The starting design is an antibody Fv directed at an RNA polymerase sigma factor from Saprospiraceae. Every structure and binding outcome described here is computed; none has been measured.

Target: MKNKGRYQSLEEIIKACAENDRIGQEQLYRVYFTSMVAMCRNYMTNEEDILSVVNDGFLKVFVNLTKSPVLTNVEGWIRRIIYNTMIDFHRSLKSYKANISLVDTIFDSTVSQSPDEDTDYIFRLIDKLPDVTKTVFTKYAIEGYSHREISEYLNIRENTSKWHLLKLGKSFGNGLEFTI

Starting design: VH: QVQLVQSGAEVKKPGSSVKVSCKASGGTLLLDIVGWVRQAPGQGLEWVGSVVVYIGDTNYARKFQGRVTITADKSSNIAYMELTSLRFEDTAVYYCARHELRMPLKRFGRFSLYIDVWGQGTTVTVSS VL: QSALTQPPSASGSPGQSVTISCTGTYNDARYFDSVSWYQQHAGKVPKLMIFEVSKRPSGVPDRFSGSKSGNTASLTVSGLQAEDEADYYCSSGLTYSYYIVFGGGTKLTVL

Computed backbone of the complex, before any changes:
Amino acid sequence: MKNKGRYQSLEEIIKACAENDRIGQEQLYRVYFTSMVAMCRNYMTNEEDILSVVNDGFLKVFVNLTKSPVLTNVEGWIRRIIYNTMIDFHRSLKSYKANISLVDTIFDSTVSQSPDEDTDYIFRLIDKLPDVTKTVFTKYAIEGYSHREISEYLNIRENTSKWHLLKLGKSFGNGLEFTI
Amino acid sequence: QVQLVQSGAEVKKPGSSVKVSCKASGGTLLLDIVGWVRQAPGQGLEWVGSVVVYIGDTNYARKFQGRVTITADKSSNIAYMELTSLRFEDTAVYYCARHELRMPLKRFGRFSLYIDVWGQGTTVTVSS
Amino acid sequence: QSALTQPPSASGSPGQSVTISCTGTYNDARYFDSVSWYQQHAGKVPKLMIFEVSKRPSGVPDRFSGSKSGNTASLTVSGLQAEDEADYYCSSGLTYSYYIVFGGGTKLTVL
């Protein structure tokens, strides 16, 4: 396991990352780095900030890989984590007021015509959820797994996974609706 | 332990195209970045561009944008560089090269990008 | 004009030390945190000698060393030997364009 040299498949890389193996982590970074930078360039112009966001996002990817396996669509999962890291970065800019027009431009292009909601508010609400409901929401809404995949991961019925999101919708009042 | 073996020398006329191949042995390029560096006679090294083999993302030096296409065939373990609208100044040795991209160990560091494996080079001569 | 400037030549006698400089035209020393150095003998392919400023790949003698100060990186060859006669290129890949930039090269002559 340790000191094996380069891994030969993405599957091996993901397994190595789950064991906090630096060789696998560097290989994963190398495979997806340019794609994640390209995504951030759609919303940001300062290259140092882009690099900071991407690197912070990959650190979160590695932490999350040690906690639970990626169920499907590794690239999409990484992209979502990097995207959310970028949102956190722009929230910090909004607080400093130096880049208010940049933040508005990004929200217009990335959130589209959705209600102007603060993603940090939603994450704070998620932290208060019971462990199983929190896991279902995180895997489904943030990481992009299907209810079937989540049900297999948690060893619960698919409808039970859907029920957790219905319960979550009630807990947020009528502010957010999740498709099942 | 990975070795990069390139296709043979080419003689081309101005305005034509050349496609150089680069095959890995002793390992796979599937999860790697493969790039190209050229060296005109008596001149220094000049980076042309690269491809991330697994996802197909490319990056080209500004000088070559619009004339170069870098690709890779995941299944055959071969990378390619095609240069079109050849000019006399494109006469050079073209090296394929495996690029290392290393993430910093700490949040304050920057990535590192350098070349750890070089192919033997392919001489491209543009003459009329 | 290259973003990395090297002297066109350097020389030394066997046993001496020679230092080759690599200076950036950009006023941002952070772009020199990941300088690499390549050796190229006449008619041969380049070989990586130093990466990440000062690290040596396996098989590179410890008489090759690298350092940086501000916007200048340096390659030092100590205990100069005849086989050290070659062209030496610095390079940086730490840019917002993800590309590799080479210095113009330094021809090292062993007298």
């Amino acid at each position: 396991m340790k000191n094996k040299g380069r891994y030969q498949s993405l599957e091996e890389i993901i397994k190595a990352c789950a064991e906090n193996d630096r060789i696998g982590q560097e290989q994963l970074y190398r495979v997806y780095f340019t794609s994640m930078v390209a995504m951030c360039r759609n919303y940001m112009t300062n290259e140092e900030d882009i690099l900071s966001v991407v690197n912070d996002g990959f650190l979160k990817v590695f932490v999350n890989l040690t906690k639970s396996p990626v169920l499907t669509n590794v690239e999409g999962w990484i992209r979502r984590i990097i995207y959310n890291t970028m949102i956190d970065f722009h929230r910090s800019l909004k607080s400093y007021k130096a880049n208010i027009s940049l933040v508005d431009t990004i929200f217009d292009s990335t959130v589209s015509q959705s209600p102007d909601e603060d993603t940090d508010y939603i994450f704070r609400l998620i932290d208060k959820l019971p462990d199983v409901t929190k896991t279902v929401f995180t895997k489904y809404a943030i990481e992009g797994y299907s209810h079937r995949e989540i049900s297999e991961y948690l060893n619960i019925r698919e409808n039970t996974s859907k029920w957790h999101l219905l319960k979550l919708g009630k807990s947020f009042g009528n502010g957010l609706e999740f498709t099942i | 332990q990975v070795q990069l073996v390139q296709s043979g020398a080419e003689v081309k006329k101005p305005g034509s195209s050349v496609k150089v191949s680069c095959k890995a042995s002793g390992g796979t390029l599937l999860l790697d970045i493969v790039g190209w560096v050229r060296q005109a006679p008596g001149q220094g090294l000049e980076w042309v561009g690269s491809v991330v083999v697994y996802i197909g993302d490319t990056n080209y030096a500004r000088k070559f944008q619009g004339r170069v296409t870098i690709t890779a065939d995941k299944s055959s373990n071969i990378a390619y560089m095609e240069l079109t609208s050849l000019r006399f100044e494109d006469t050079a040795v073209y090296y394929c090269a495996r690029h290392e991209l290393r993430m910093p160990l700490k949040r304050f560091g920057r990535f590192s990008l350098y070349i750890d494996v070089w192919g033997q080079g392919t001489t491209v001569t543009v003459s009329s | 004009q290259s973003a990395l400037t090297q002297p066109p030549s350097a020389s030394g006698s066997p046993g001496q030390s020679v230092t080759i400089s690599c200076t950036g035209t950009y006023n941002d020393a952070r772009y020199f945190d990941s300088v690499s150095w390549y050796q190229q003998h006449a008619g041969k392919v380049p070989k990586l000698m130093i990466f990440e400023v000062s690290k040596r790949p396996s098989g590179v003698p410890d008489r090759f060393s690298g350092s940086k100060s501000g916007n200048t990186a340096s390659l030092t060859v100590s205990g100069l030997q005849a086989e050290d006669e070659a062209d030496y290129y610095c390079s940086s890949g730490l840019t917002y364009s993800y590309y590799i930039v080479f210095g113009g090269g330094t021809k090292l002559t062993v007298l």

Residues are numbered sequentially along each chain. Binder residues are marked HC (heavy chain) or LC (light chain), and unmarked residues belong to the target. The Fv lies across a largely helical surface. HC Leu31, Val52, Tyr54 and Ile55 gather around Val31, while HC Leu101, Met103 and Phe111 in CDR-H3 surround Tyr29. HC Asp32 and Glu100 form salt bridges with Arg6 and Arg30, and the light chain reaches from Phe33 to Glu48. Each mutant is built on, and compared with, the best design so far, called the template.

With HC Y54R/F111Y in place, the target is predicted to be engaged far worse than by the template. No reliable pose emerges. HC Tyr54 normally rests on Leu10 and Val31, and HC Phe111 on Tyr29, Phe33 and Leu51. Both edits bring polarity to hydrophobic surfaces, and either could be responsible.

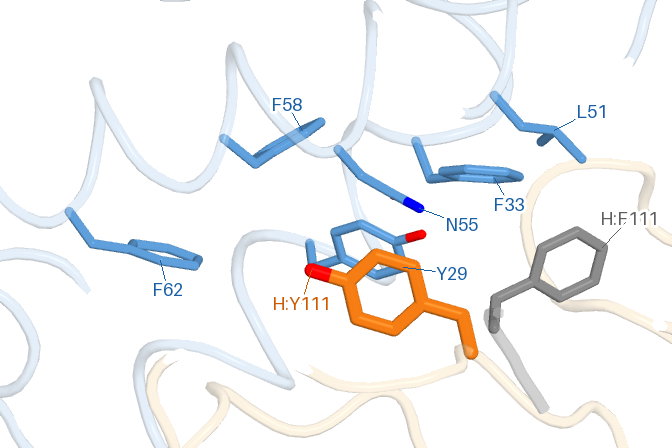
HC F111Y overlaid on the template pose near Tyr29, Phe33 and Leu51, with the old side chain gray, the new one orange and target residues blue. In every panel, a dashed line is a polar contact in that particular model; the text follows the consensus of the predictions, so the two can differ.

The LC R30L/Y98R mutant is likely to bind much less avidly than the template. Leucine cannot reproduce the salt bridge from LC Arg30 to Glu48, and arginine puts a charge where LC Tyr98 lies against Phe33 and Val37. Either mismatch might explain why the complex cannot be modelled with confidence.

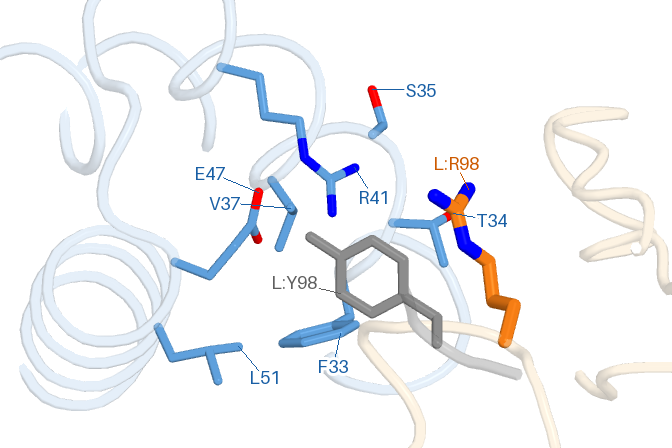
LC Y98R overlaid on the template pose near Phe33, Val37 and Arg41.

Here HC I33L/Y54K sharply lowers predicted binding. The model finds no dependable pose. HC Ile33 leans on Arg30, and leucine changes its shape while preserving its chemistry. Lysine is the more drastic edit, again offering a charge to Leu10 and Val31, although the pairing prevents a firm attribution.

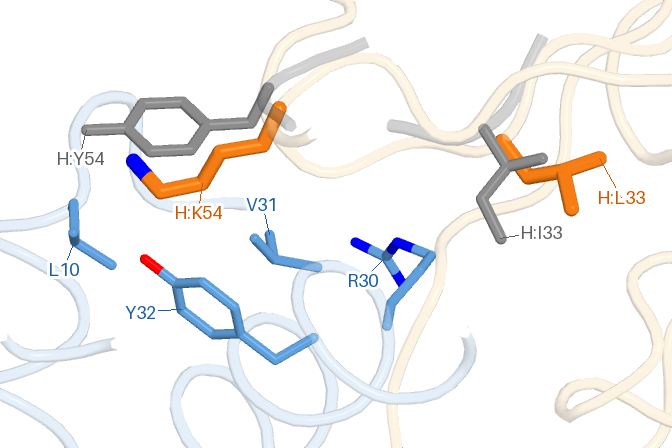
HC I33L/Y54K overlaid on the template pose near Leu10, Arg30 and Val31.

The HC T28V mutant is expected to be a far weaker binder than the template. HC Thr28 touches Gln8, and valine merely exchanges its hydroxyl for a methyl group, yet no convincing pose remains. The hydroxyl may suit this polar edge, but the contact alone does not explain so large an effect.

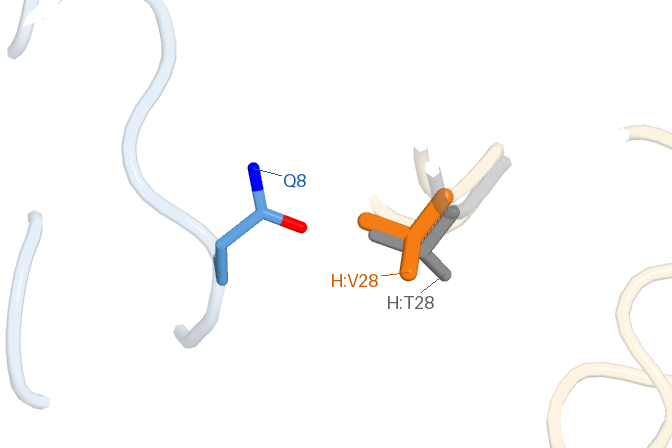
HC T28V overlaid on the template pose beside Gln8.

HC L101K with LC Y96H likely makes the binder much looser than the template. Its placement becomes uncertain. HC Leu101 nestles among Tyr29, Arg30 and Phe33, where lysine would probably be partly buried beside another positive charge. Histidine may also disturb the site where LC Tyr96 meets Glu47 and makes a backbone hydrogen bond to Arg41.

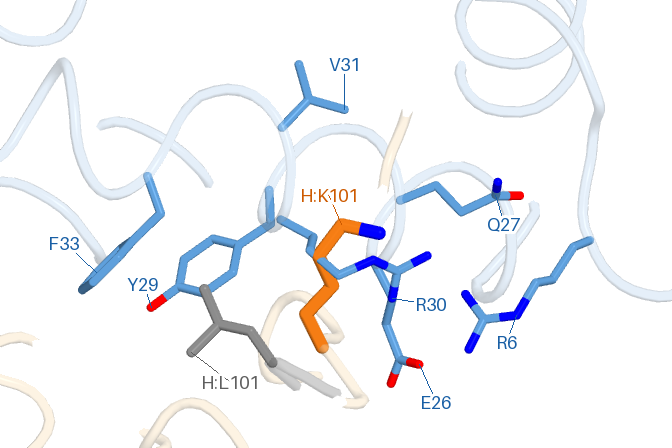
HC L101K overlaid on the template pose near Tyr29, Arg30 and Phe33.

With HC L31K/R110N in place, predicted engagement falls far below that of the template. HC Leu31 fits against Gln8, Ser9, Ile13 and Val31, a partly hydrophobic site that seems ill suited to lysine. Asparagine, meanwhile, cannot keep the salt bridge from HC Arg110 to Glu48. Without a trustworthy pose, the effects cannot be separated.

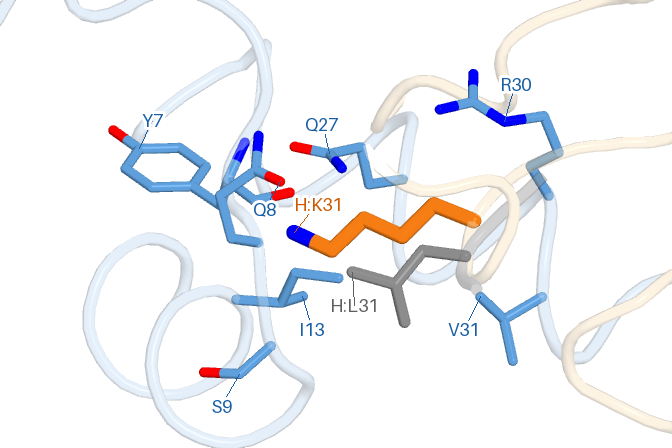
HC L31K overlaid on the template pose near Gln8, Ile13 and Val31.

The HC R110K/F111P mutant is likely to bind far more avidly than the template. HC Lys110 gives up the salt bridge to Glu48 and lies against Leu51. HC Pro111 retains Tyr29 and Phe33 but releases Leu51, which LC Tyr96 now touches. The hydrogen bond from HC Asp57 to Thr34 disappears. These exchanges do not obviously account for the gain; proline restricts the backbone and may hold CDR-H3 in a favorable shape. This mutant becomes the template.

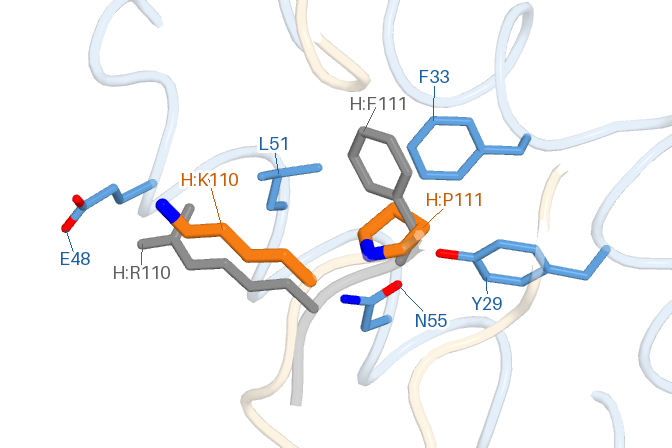
HC R110K/F111P near Tyr29, Phe33, Glu48 and Leu51.

Here HC M103E greatly lowers predicted binding. HC Met103 lies against Arg22, Glu26, Tyr29 and Phe62, with a backbone hydrogen bond to Arg22. Glutamate leaves no credible pose, probably because it forces a carboxylate against aromatic rings and close to the negative charge of Glu26.

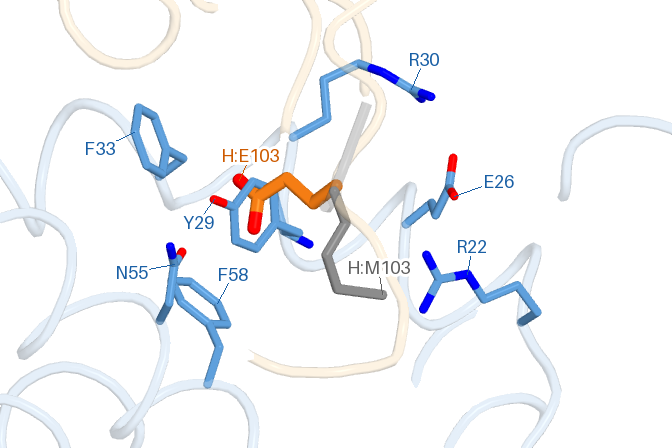
HC M103E overlaid on the template pose near Arg22, Glu26 and Tyr29.

The HC L105G mutant is predicted to be a stronger binder than the template. HC Leu105 only grazes Arg22, and glycine makes no lasting contact, but nearby HC Met103 gains a contact with Gln25. Removing an underused side chain and freeing the backbone may let the loop settle more closely. The edit is carried forward.

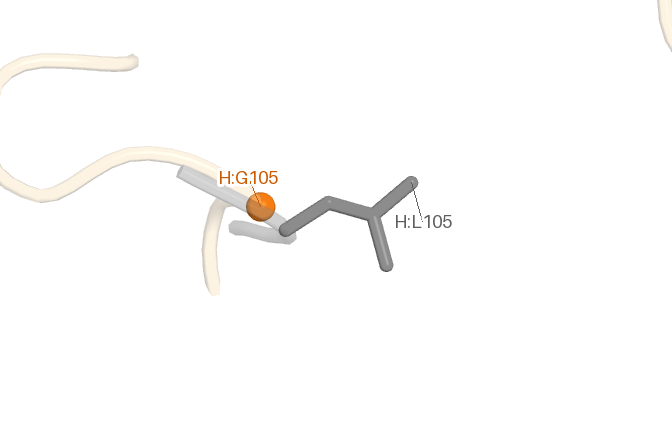
HC L105G, with the previous binder overlaid on the new pose and no target residue near enough to draw.

HC E100D/G109L likely makes the binder neither tighter nor looser than the template. The shorter HC Asp100 keeps the salt bridge to Arg30 but loses that to Arg6. HC Leu109 makes a backbone hydrogen bond to Asn55, which glycine only brushed. As the pose shifts, HC Lys110 gains contact with Leu51 and LC Thr95 leaves Phe33. Gains and losses may cancel, and the template is retained.

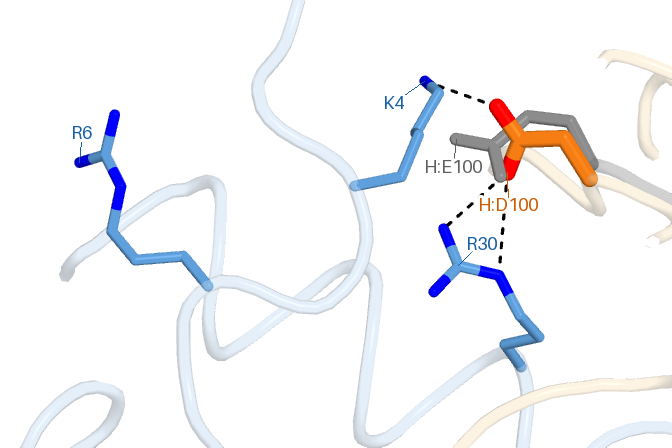
HC E100D near Lys4, Arg6 and Arg30.

With LC Y96L/Y98M in place, the target is predicted to be engaged better than by the template. LC Leu96 keeps the tyrosine's contacts with Glu47 and Leu51, and adds Val37 and a backbone hydrogen bond to Arg41. LC Met98 reaches Phe33 as well as Thr34, whereas the template's tyrosine meets only Thr34. HC Asp57 recovers its hydrogen bond to Thr34, and HC Pro111 trades Phe33 for Leu51. Together, the nonpolar, more adaptable side chains appear to fit this surface better than the rings. Both edits enter the template.

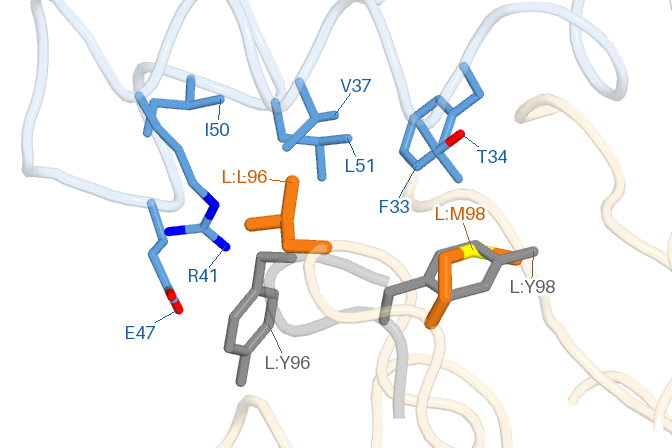
LC Y96L/Y98M near Phe33, Thr34, Val37, Arg41 and Leu51.

The HC V52L/Y54L mutant is likely to bind far less avidly than the template. HC Leu52 keeps Val31 but loses the valine's contact with Thr34. HC Leu54 scarcely reaches Val31 and Tyr32, and abandons Leu10. The pose moves, breaking the hydrogen bond from HC Asp57 to Thr34 and separating HC Met103 from Arg22 and LC Met98 from Phe33. Since both new residues are hydrophobic, shape seems to matter here as well as chemistry.

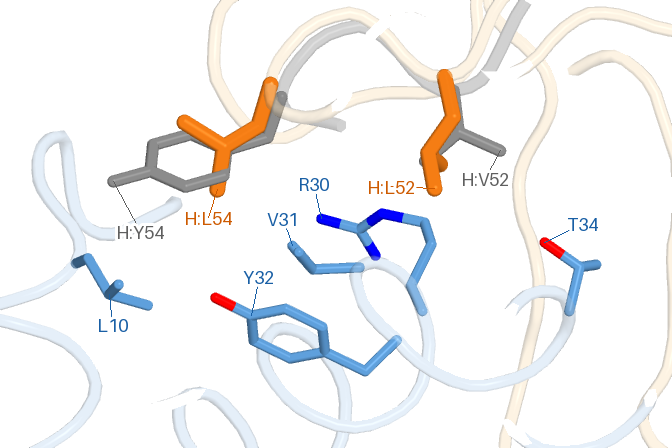
HC V52L/Y54L near Leu10, Val31, Tyr32 and Thr34.

Here HC K110R keeps predicted binding about steady. The template's lysine only skims Leu51, whereas arginine rests against it and restores the salt bridge to Glu48. An exposed ion pair may gain little over the same charges in water. The result also suggests that proline drove the earlier gain from HC R110K/F111P, although other positions have since changed. Lysine stays.

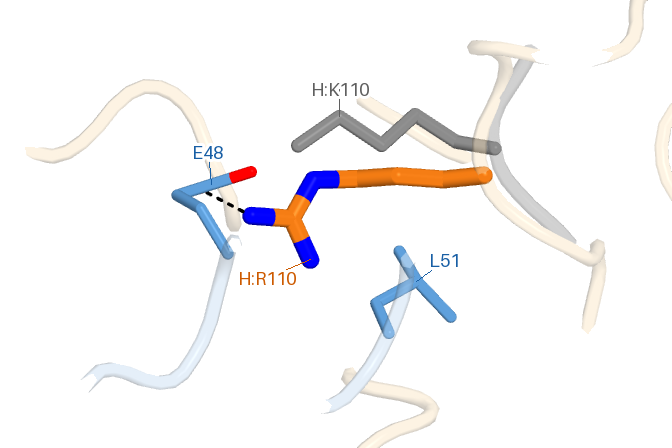
HC K110R beside Glu48 and Leu51.

The mutant combining HC R98W and LC L96R is expected to be a much weaker binder than the template. No pose can be assigned with confidence. Tryptophan removes the like-charge pairing of HC Arg98 with Arg6, but adds bulk at the base of CDR-H3. Arginine replaces the leucine lying on Val37 and Leu51 and brings a positive charge near Arg41. Either could outweigh any relief of repulsion.

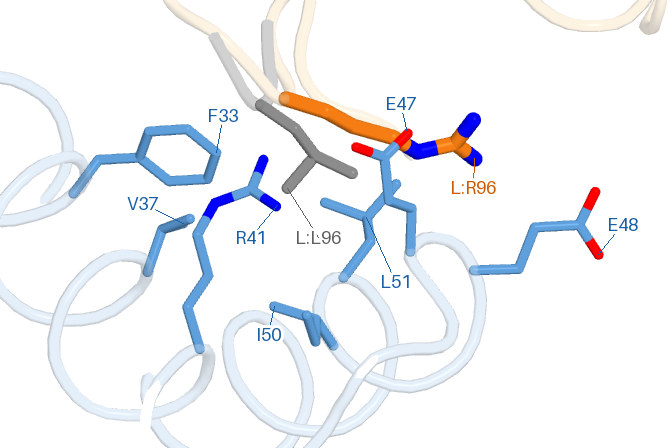
LC L96R overlaid on the template pose near Val37, Arg41 and Leu51.

HC R102K likely leaves the binder about as tight as the template. The salt bridge from HC Arg102 to Glu26 dwindles to a glancing contact, while HC Lys110 gains Leu51 and HC Pro111 regains Phe33. The bridge may be dispensable, or the added packing may compensate. The template keeps its arginine.

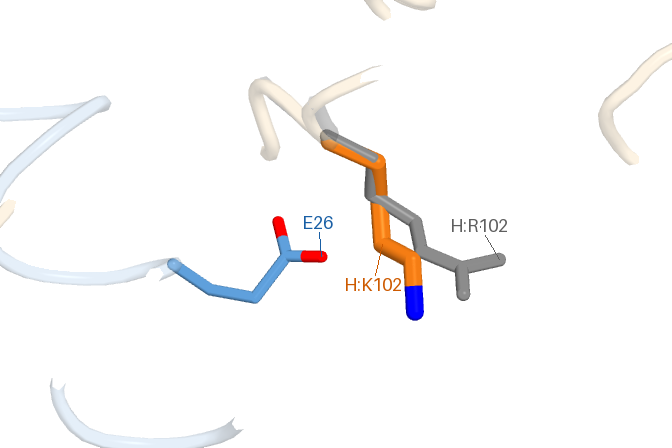
HC R102K beside Glu26.

The best design overall carries HC L105G/R110K/F111P and LC Y96L/Y98M. It has a confidently modelled interface and is predicted to bind far better than the starting design.

Final design: VH: QVQLVQSGAEVKKPGSSVKVSCKASGGTLLLDIVGWVRQAPGQGLEWVGSVVVYIGDTNYARKFQGRVTITADKSSNIAYMELTSLRFEDTAVYYCARHELRMPGKRFGKPSLYIDVWGQGTTVTVSS VL: QSALTQPPSASGSPGQSVTISCTGTYNDARYFDSVSWYQQHAGKVPKLMIFEVSKRPSGVPDRFSGSKSGNTASLTVSGLQAEDEADYYCSSGLTLSMYIVFGGGTKLTVL

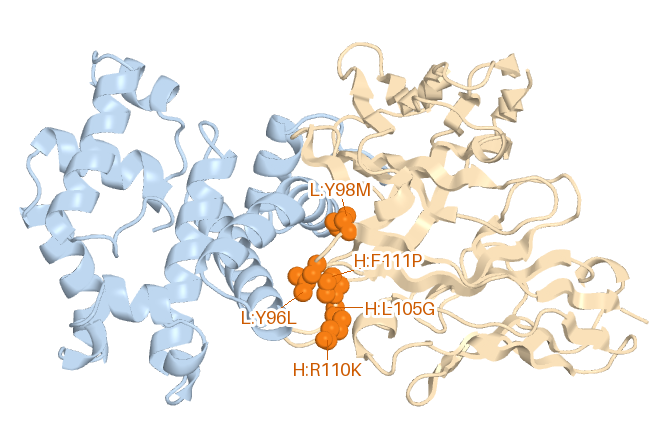
The final complex, with the target pale blue, the binder pale orange and side chains that differ from the start shown as orange spheres.

For this target, the predictions favor well-fitted nonpolar side chains along the helices. HC Leu101 and Met103 cover the region around Tyr29, supported by proline at HC 111 and glycine at HC 105. HC Leu31, Val52 and Tyr54 enclose Val31, while leucine at LC 96 and methionine at LC 98 together suit the surface formed by Phe33, Val37 and Leu51. Around this core, the favored design keeps threonine at HC 28, acidic residues at HC 32, 100 and 116 facing Arg6 or Arg30, and HC Asp57 bonded to Thr34. Arginine and lysine serve about equally at HC 102 and 110.

The predictions chiefly disfavor charge at the packing positions: HC 31, 54, 101 and 103, and LC 96 and 98. That evidence is clearest for HC 103, since the others were changed only in pairs. Even mild edits can be costly in the models, as valine at HC 28 and the leucine pair at HC 52 and 54 show, and an added salt bridge need not improve predicted binding.